# A minibinder at the helices and strands of ZapA

## The starting complex

The target was the cell division protein ZapA from Bacillota, and the starting design was a 91-residue minibinder.

Target sequence: MAKTANATRVDVLIAGEKYVLKADLPVEYVQSLAKDVDDRIDELLTRNARLPLHKAAILTAINLADELAKLQESYDSLVQLIEKDESA

Starting design: SSSEDDDDDEEAEEAKEKFQKTMGELILVLLIVENNAGGSDSKEFDFDFAGASKKAWKKFLEILLAFIEEDGDAPDKVIKFIKKMIKELDS

Predicted starting complex, target first:
């Protein structure tokens, strides 16, 4: 009856626009990503309602890239502390 | 030899999940940016970042750089990070 996200089309709503994502991931996971993205864009638009959507999206991408940089450093540090085998 | 620790393993998995989630959100935002700039009549996208190759990830990051250069105001540290990721995906 319910299908996994495997090869499933997921309807999401971001900044008032409907998108259809073809995802090989659980539906709830894809929807949670879209919700978080929508929240991030909404925060920018709430602070500056004149901001065009595409600029809000670019600024959101920049913020996410900054978070990735910080997460990358944290992840690399944790993996190096745990992982000692490179070719097992 | 006794470097394994259950708490560290769970922290590493949480960090990996947060990284993957944030990468997925970046891809999703980049799809929105491309749709608004490209004028495609379809808002239907292949969002399969879990199976995406290094080349697909590199392509998305290069698209982000292109939009930043056209629209203009990312901090240098973000640009350097994106370029660093692209370089690492090449290796």
């Amino acid at each position: 009856m319910a299908k996994t996200a495997n090869a499933t089309r997921v309807d999401v709503l971001i900044a008032g626009e409907k998108y259809v994502l073809k995802a090989d991931l659980p539906v709830e996971y894809v929807q949670s990503l879209a919700k978080d993205v929508d929240d991030r864009i909404d925060e920018l638009l709430t602070r500056n309602a004149r901001l065009p959507l595409h600029k809000a999206a670019i600024l959101t991408a920049i913020n996410l890239a900054d978070e990735l940089a910080k997460l990358q450093e944290s992840y690399d540090s944790l993996v190096q502390l745990i992982e000692k085998d490179e070719s097992a | 030899s006794s470097s394994e620790d259950d708490d560290d393993d769970e922290e590493a998995e949480e960090a990996k999940e947060k990284f993957q989630k944030t990468m997925g959100e970046l891809i999703l935002v980049l799809l929105i940016v491309e749709n608004n700039a490209g004028g495609s009549d379809s808002k239907e996208f292949d969002f399969d970042f879990a199976g995406a190759s290094k080349k697909a990830w590199k392509k998305f990051l290069e698209i982000l750089l292109a939009f930043i250069e056209e629209d203009g105001d990312a901090p240098d540290k973000v640009i350097k990070f994106i370029k660093k990721m692209i370089k690492e995906l090449d290796s």

All structures and binding effects described here are computed, and none should be taken as an experimental observation.

The binder's long first helix lay along the target, with F19, T22, L26 and V29 facing a largely hydrophobic stretch from target A57 to L71. Binder L28 and I32 reached the target's strands, while binder K43, F45 and F47 made backbone hydrogen bonds with target V20 and K22. The binder's second and third helices covered target residues between I58 and A69. Each mutant carried a pair of binder edits and was compared with the best design so far.

## The first helix and its neighbors

With A15I/I82M, predicted affinity for the target was essentially maintained. Binder A15 had touched target Y75, and isoleucine also reached L71 and S74, while binder M82 kept the contact with target A65. Binder F19, T22 and L28 each lost some packing, which may have offset the added surface. The starting design was retained.

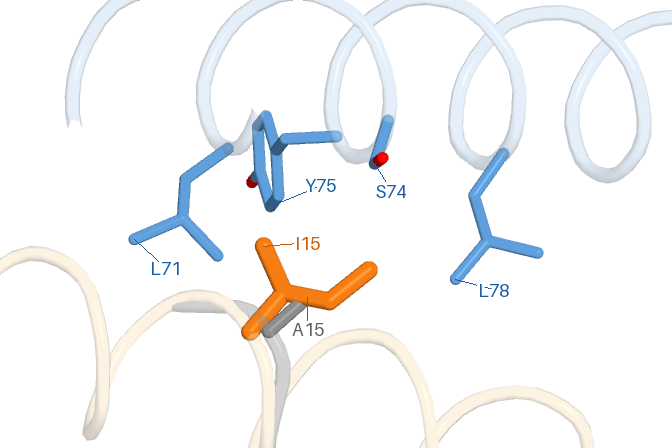
A15I beside target L71, S74, Y75 and L78, with the old side chain gray, the new one orange and target residues blue. Throughout, dashed lines are the polar contacts of just the one model drawn; some don't hold up in repeat predictions, and the text doesn't count them.

According to the structural model, K18N/L28I left binding about the same. Binder N18 lay against target L71, as the lysine had. Binder I28 kept target L21 and V37, gave up I14 and A34, and picked up L33, suggesting that this hydrophobic patch could accommodate either shape. Neither edit was kept.

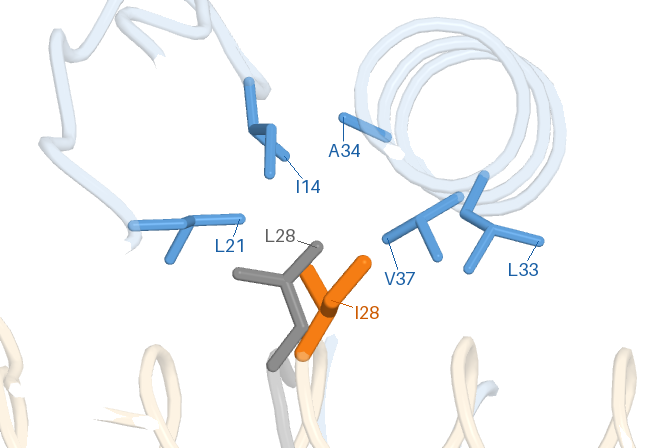
L28I among target I14, L21, L33, A34 and V37.

For V33A/D46E, the prediction was better binding. Binder V33 had packed against target A57 and I58, whereas alanine only grazed them and H54. Position 46 remained at the margin of target K22. Nearby, binder L30 met target A61, and binder N36 touched target L53 and hydrogen-bonded to Y19, although binder T22 lost target L71. A smaller residue may have let the helix settle closer, but the edits were not tested separately. This mutant became the best design so far.

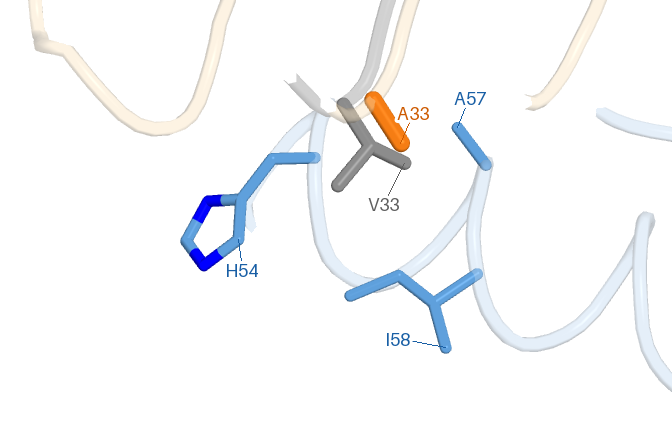
V33A facing target H54, A57 and I58.

When K21N/E25M was modeled, the complex was about as stable as before. Binder N21 kept target L33 and added a hydrogen bond to Y29. Methionine at 25 preserved the glutamate's packing but removed both its salt bridge with target R40 and its like-charge approach to D36. Those electrostatic changes may have canceled, and the edits were dropped.

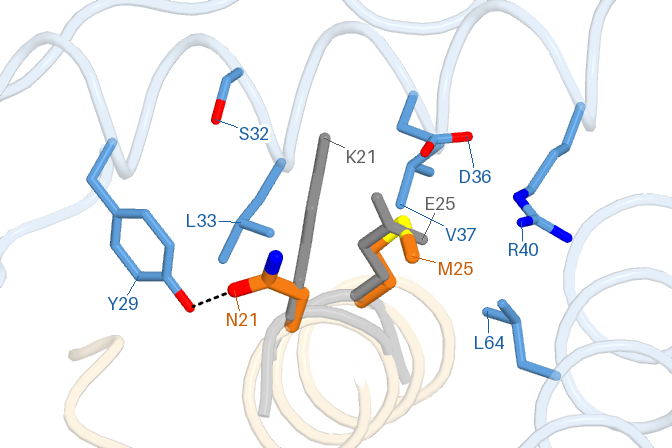
E25M and K21N with target Y29, S32, L33, D36, V37, R40 and L64.

The binder with A15W/L64G was predicted to be weaker than the best design so far. Tryptophan retained target Y75, packed against L71 and hydrogen-bonded to that residue's backbone. Glycine, however, lost the contact that binder L64 had made with target A61. Glycine also tends to destabilize helices, so a loosened second helix was a plausible cause, though the bulky tryptophan could have contributed. The pair was discarded.

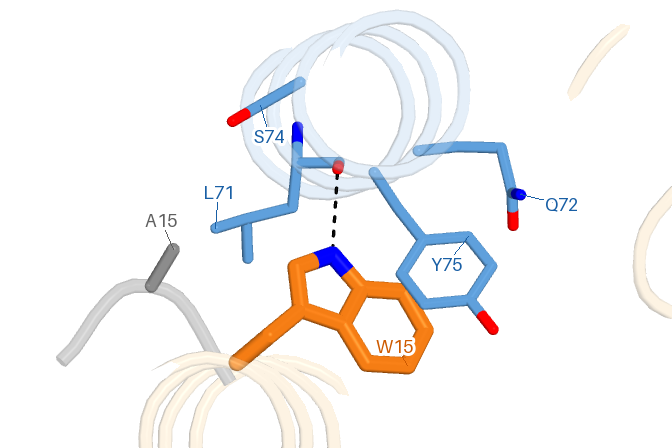
A15W near target L71, Q72, S74 and Y75.

## The hydrophobic face and its edges

In silico, L26R/F45N lowered affinity sharply, and the mutant was set aside. Binder L26 had rested against target A61 and L64, and binder F45 against target Y19 and L21. The mutant could not be placed reliably on the target, so its contacts were unknown. Putting charged or polar groups into separate hydrophobic patches was probably costly, but either edit might have sufficed.

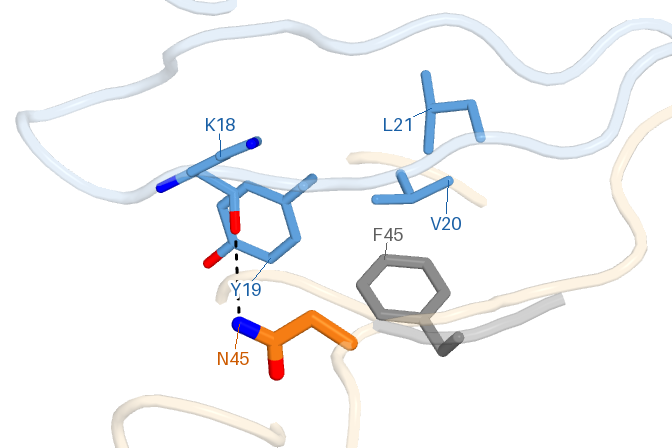
F45N alongside target K18, Y19, V20 and L21.

Predicted affinity fell steeply with A33S/I82Y. Serine, like alanine, only skimmed target H54, A57 and I58, while binder Y82 pressed against target A65, which isoleucine had only brushed in this background. These contacts did not explain the loss. A poorly satisfied hydroxyl or crowding by the aromatic ring was possible. Neither edit was carried forward.

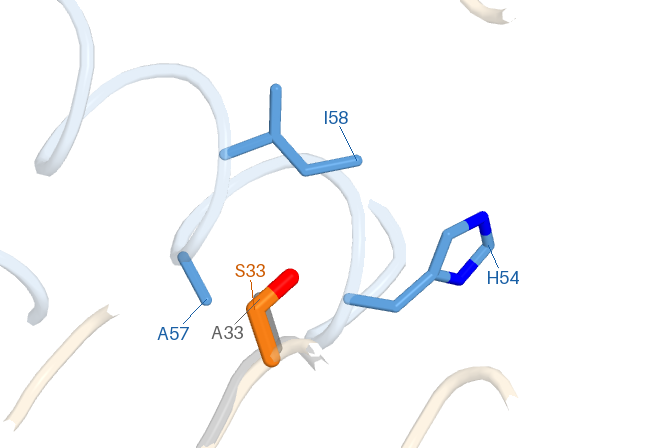
A33S opposite target H54, A57 and I58.

The model indicated that I32L/D41K left binding largely unaffected. Leucine covered target I14 and Y19 just as isoleucine had, and the charge reversal fell in a binder loop position with no persistent target contact. Binder N36 lost its hydrogen bond to target Y19, while packing grew elsewhere. The best design so far was unchanged.

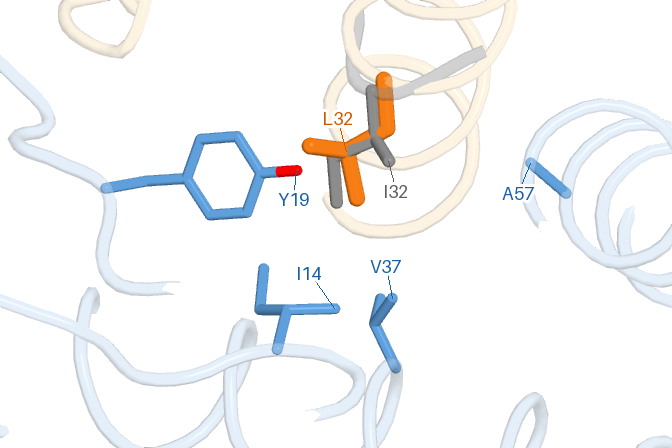
I32L with target I14, Y19, V37 and A57.

For A15L/M85Q, the predicted result was much better binding. Leucine extended the alanine's contact with target Y75 to S74. Binder Q85 came just within reach of target Q72, where methionine had made no lasting contact, and binder F81 now packed against Q72 too. The hydrogen bond from binder N36 to target Y19 disappeared. Leucine suits a helix and may have filled this site well, but the earlier mutants with larger residues at 15 had not improved, and the gain could not be assigned to one edit. This became the best design so far.

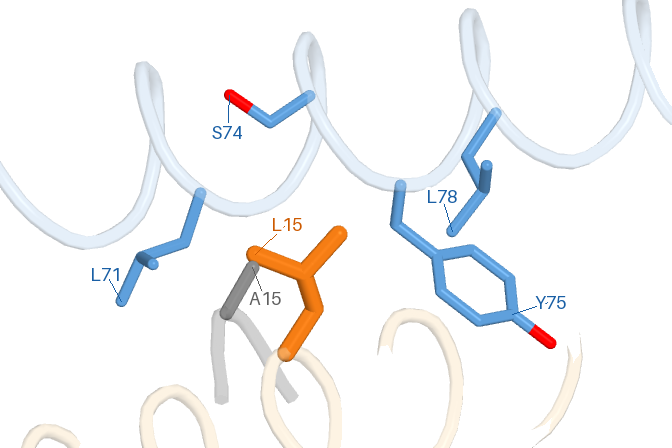
A15L next to target L71, S74, Y75 and L78.

Modeling E11W/N36V left the stability of the complex about the same. Tryptophan made fuller contact with target L78 than glutamate had, and valine took over the asparagine's packing against target H54. Binder K77 also formed a salt bridge with target D66. Added contact at the ends of the first helix thus did not guarantee a gain, and the edits were not retained.

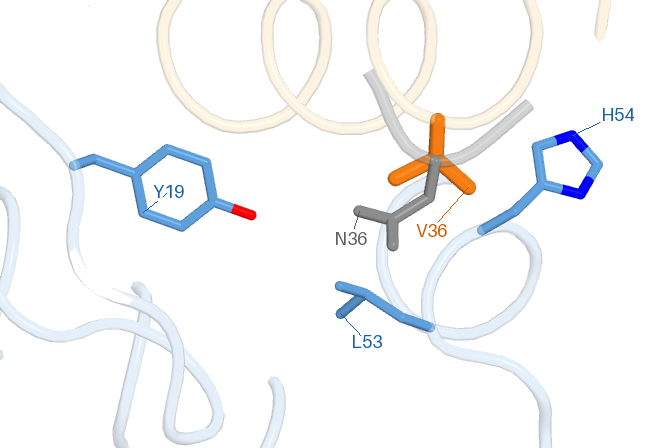
N36V near target Y19, L53 and H54.

## Charged sites, loops and helix packing

The D71E/V78R binder was predicted to be far weaker than the best design so far. Lengthening binder D71 to glutamate broke its salt bridge with target K55. Arginine at 78 formed a salt bridge with target D66, which valine had simply packed against, and reached I62, but binder A74 lost its own contact with I62. The long, charged side chain may have disturbed the local fit. The mutant was rejected.

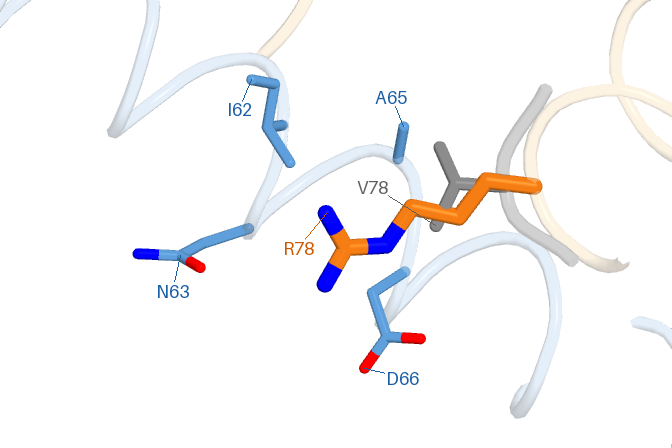
V78R beside target I62, N63, A65 and D66.

By computation, E46D/F49L did not appreciably alter affinity. Binder L49 still touched target L25, position 46 remained peripheral to target K22, and binder E44 gained a salt bridge with that lysine. Restoring aspartate suggested that side-chain length at 46 mattered little, although the accompanying edit could have masked an effect. The best design so far kept E46 and F49.

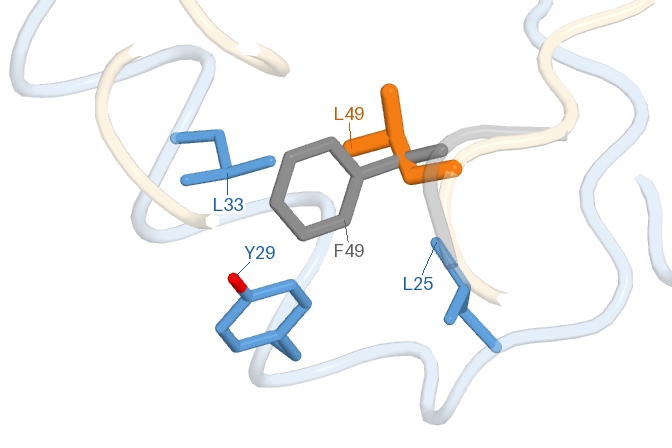
F49L with target L25, Y29 and L33.

Following T22K/V29I, predicted affinity decreased. Binder T22 had packed against target L64 and L68. Lysine left L64, reached L71 and formed a salt bridge with E67, but also approached the like charge of target R40. Isoleucine at 29 added target I41 to the valine's contacts, and the salt bridge between binder D71 and target K55 was lost. Repulsion or overfilling of the central face could have been responsible. Both edits were dropped.

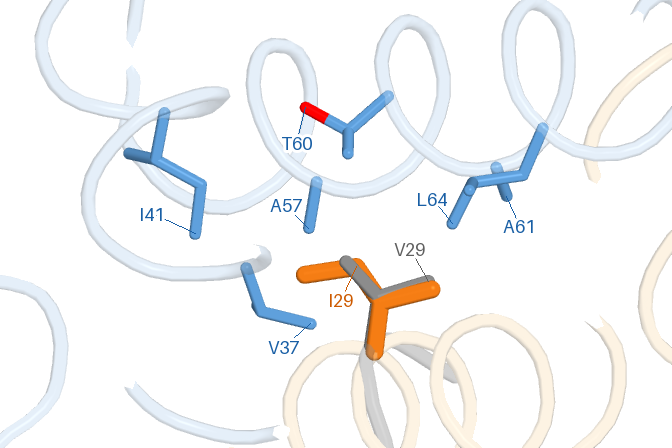
V29I among target V37, I41, A57, T60, A61 and L64.

According to the model, M23L/F67M greatly reduced binding. Binder L23 preserved the methionine's contact with target L68. Binder F67 had covered target H54 and I58, whereas methionine reached only I58. Losing the ring's broad surface may have mattered, as may branching at 23, although the contact changes were modest for so large a drop. The pair was not kept.

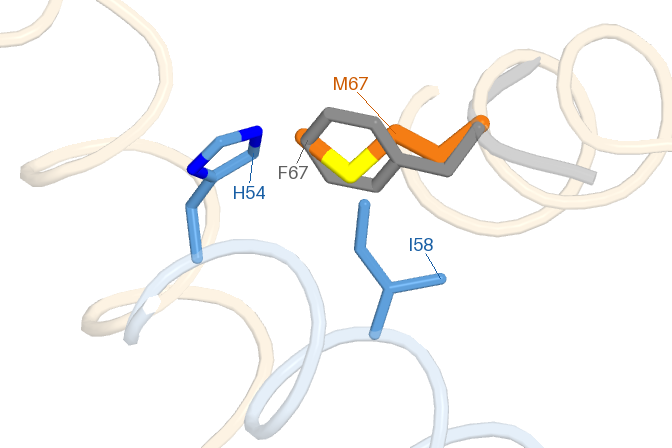
F67M facing target H54 and I58.

For F19M/N36L, the prediction was improved binding. In this background binder F19 had packed only against target L68, while the flexible methionine also reached L71, Q72 and Y75. Leucine at 36 kept target H54 and added L53, which the shorter valine had not done, and binder A12 gained target L78. Either extension of the nonpolar packing could have helped. The mutant became the best design so far.

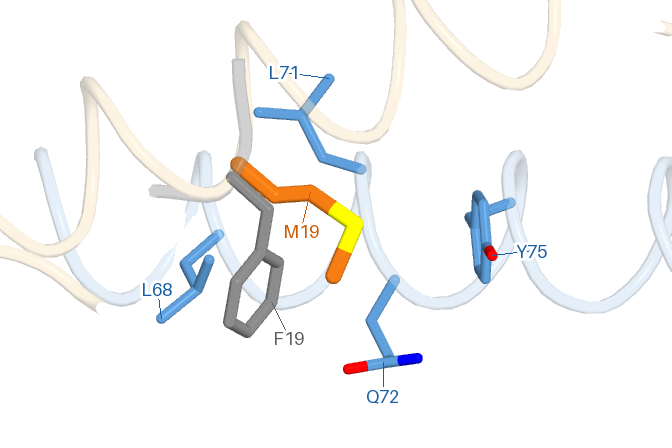
F19M against target L68, L71, Q72 and Y75.

## The strand edge and adjoining loops

When F45P/D73L was modeled, the complex was strongly destabilized. Binder F45 had packed against target Y19 and L21 and made backbone hydrogen bonds with V20 and K22. Proline, which has no backbone NH, only grazed V20, and binder K43 lost its own hydrogen bond and packing on that strand. Binder L73 just reached target I58 and I62, where aspartate had no stable contact. Disrupted strand pairing was the likely explanation, though position 45 was not tested alone. The edits were discarded.

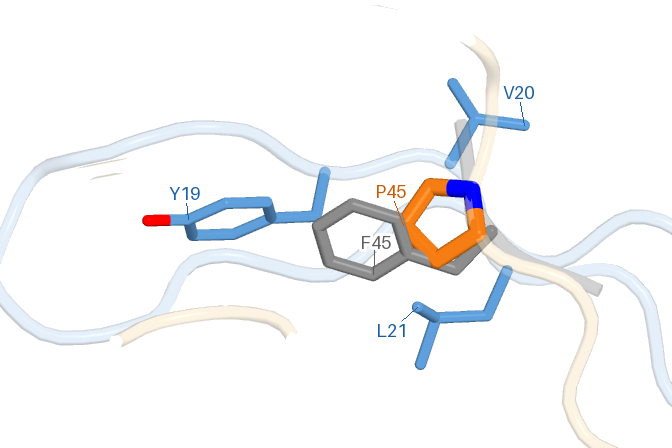
F45P at target Y19, V20 and L21.

The binder with D48Q/F49I was predicted to be comparable to the best design so far. Neither aspartate nor glutamine at 48 held a target contact, and isoleucine at 49 kept target L25 while losing Y29. As with leucine earlier, an aromatic ring appeared dispensable at this loop position. Neither edit was adopted.

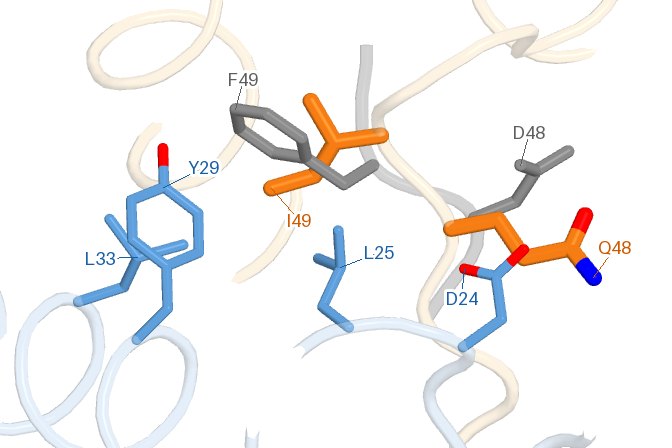
F49I and D48Q near target D24, L25, Y29 and L33.

## The assembled interface

The best design overall carried A15L/F19M/V33A/N36L/D46E/M85Q. It was predicted to bind far better than the starting design, and its interface was modeled with confidence.

Final design: SSSEDDDDDEEAEELKEKMQKTMGELILVLLIAENLAGGSDSKEFEFDFAGASKKAWKKFLEILLAFIEEDGDAPDKVIKFIKKQIKELDS

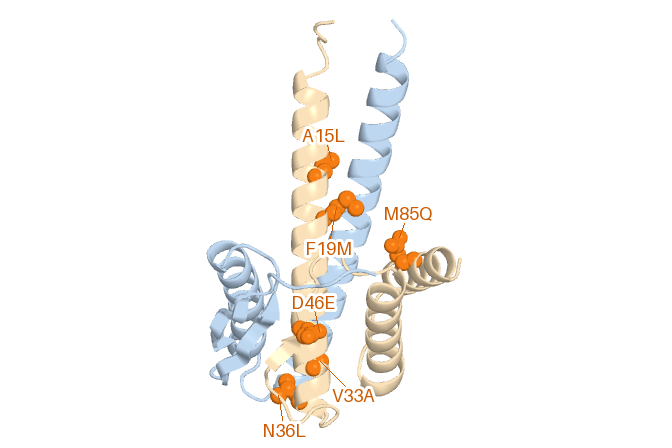
The whole final complex, with the target pale blue, the binder pale orange and side chains that differ from the start as orange spheres.

The predictions favored a long, mainly nonpolar helical face anchored beside a paired strand, although paired edits left individual contributions uncertain. On the binder's first helix, they favored leucine at 15 and methionine at 19 toward the target's L68 to Y75 stretch, alanine at 33 near target A57 and I58, and leucine at 36 against target L53 and H54. Between these, binder T22, M23, L26 and V29 formed a compact center that was best left intact.

Beyond that helix, the favored designs kept binder F45 and its backbone pairing with target V20 and K22. They also kept binder L64, F67 and V78 against target A61, I58 and D66, respectively. Binder positions 28, 32 and 49 tolerated other hydrophobic residues, and 41 and 48 tolerated changes in charge.

The predictions argued against mutants that put positive charge at binder positions 22, 26 or 78, asparagine or proline at 45, glycine at 64, or serine at 33 together with tyrosine at 82. A new salt bridge or a larger side chain was not in itself enough to improve predicted binding.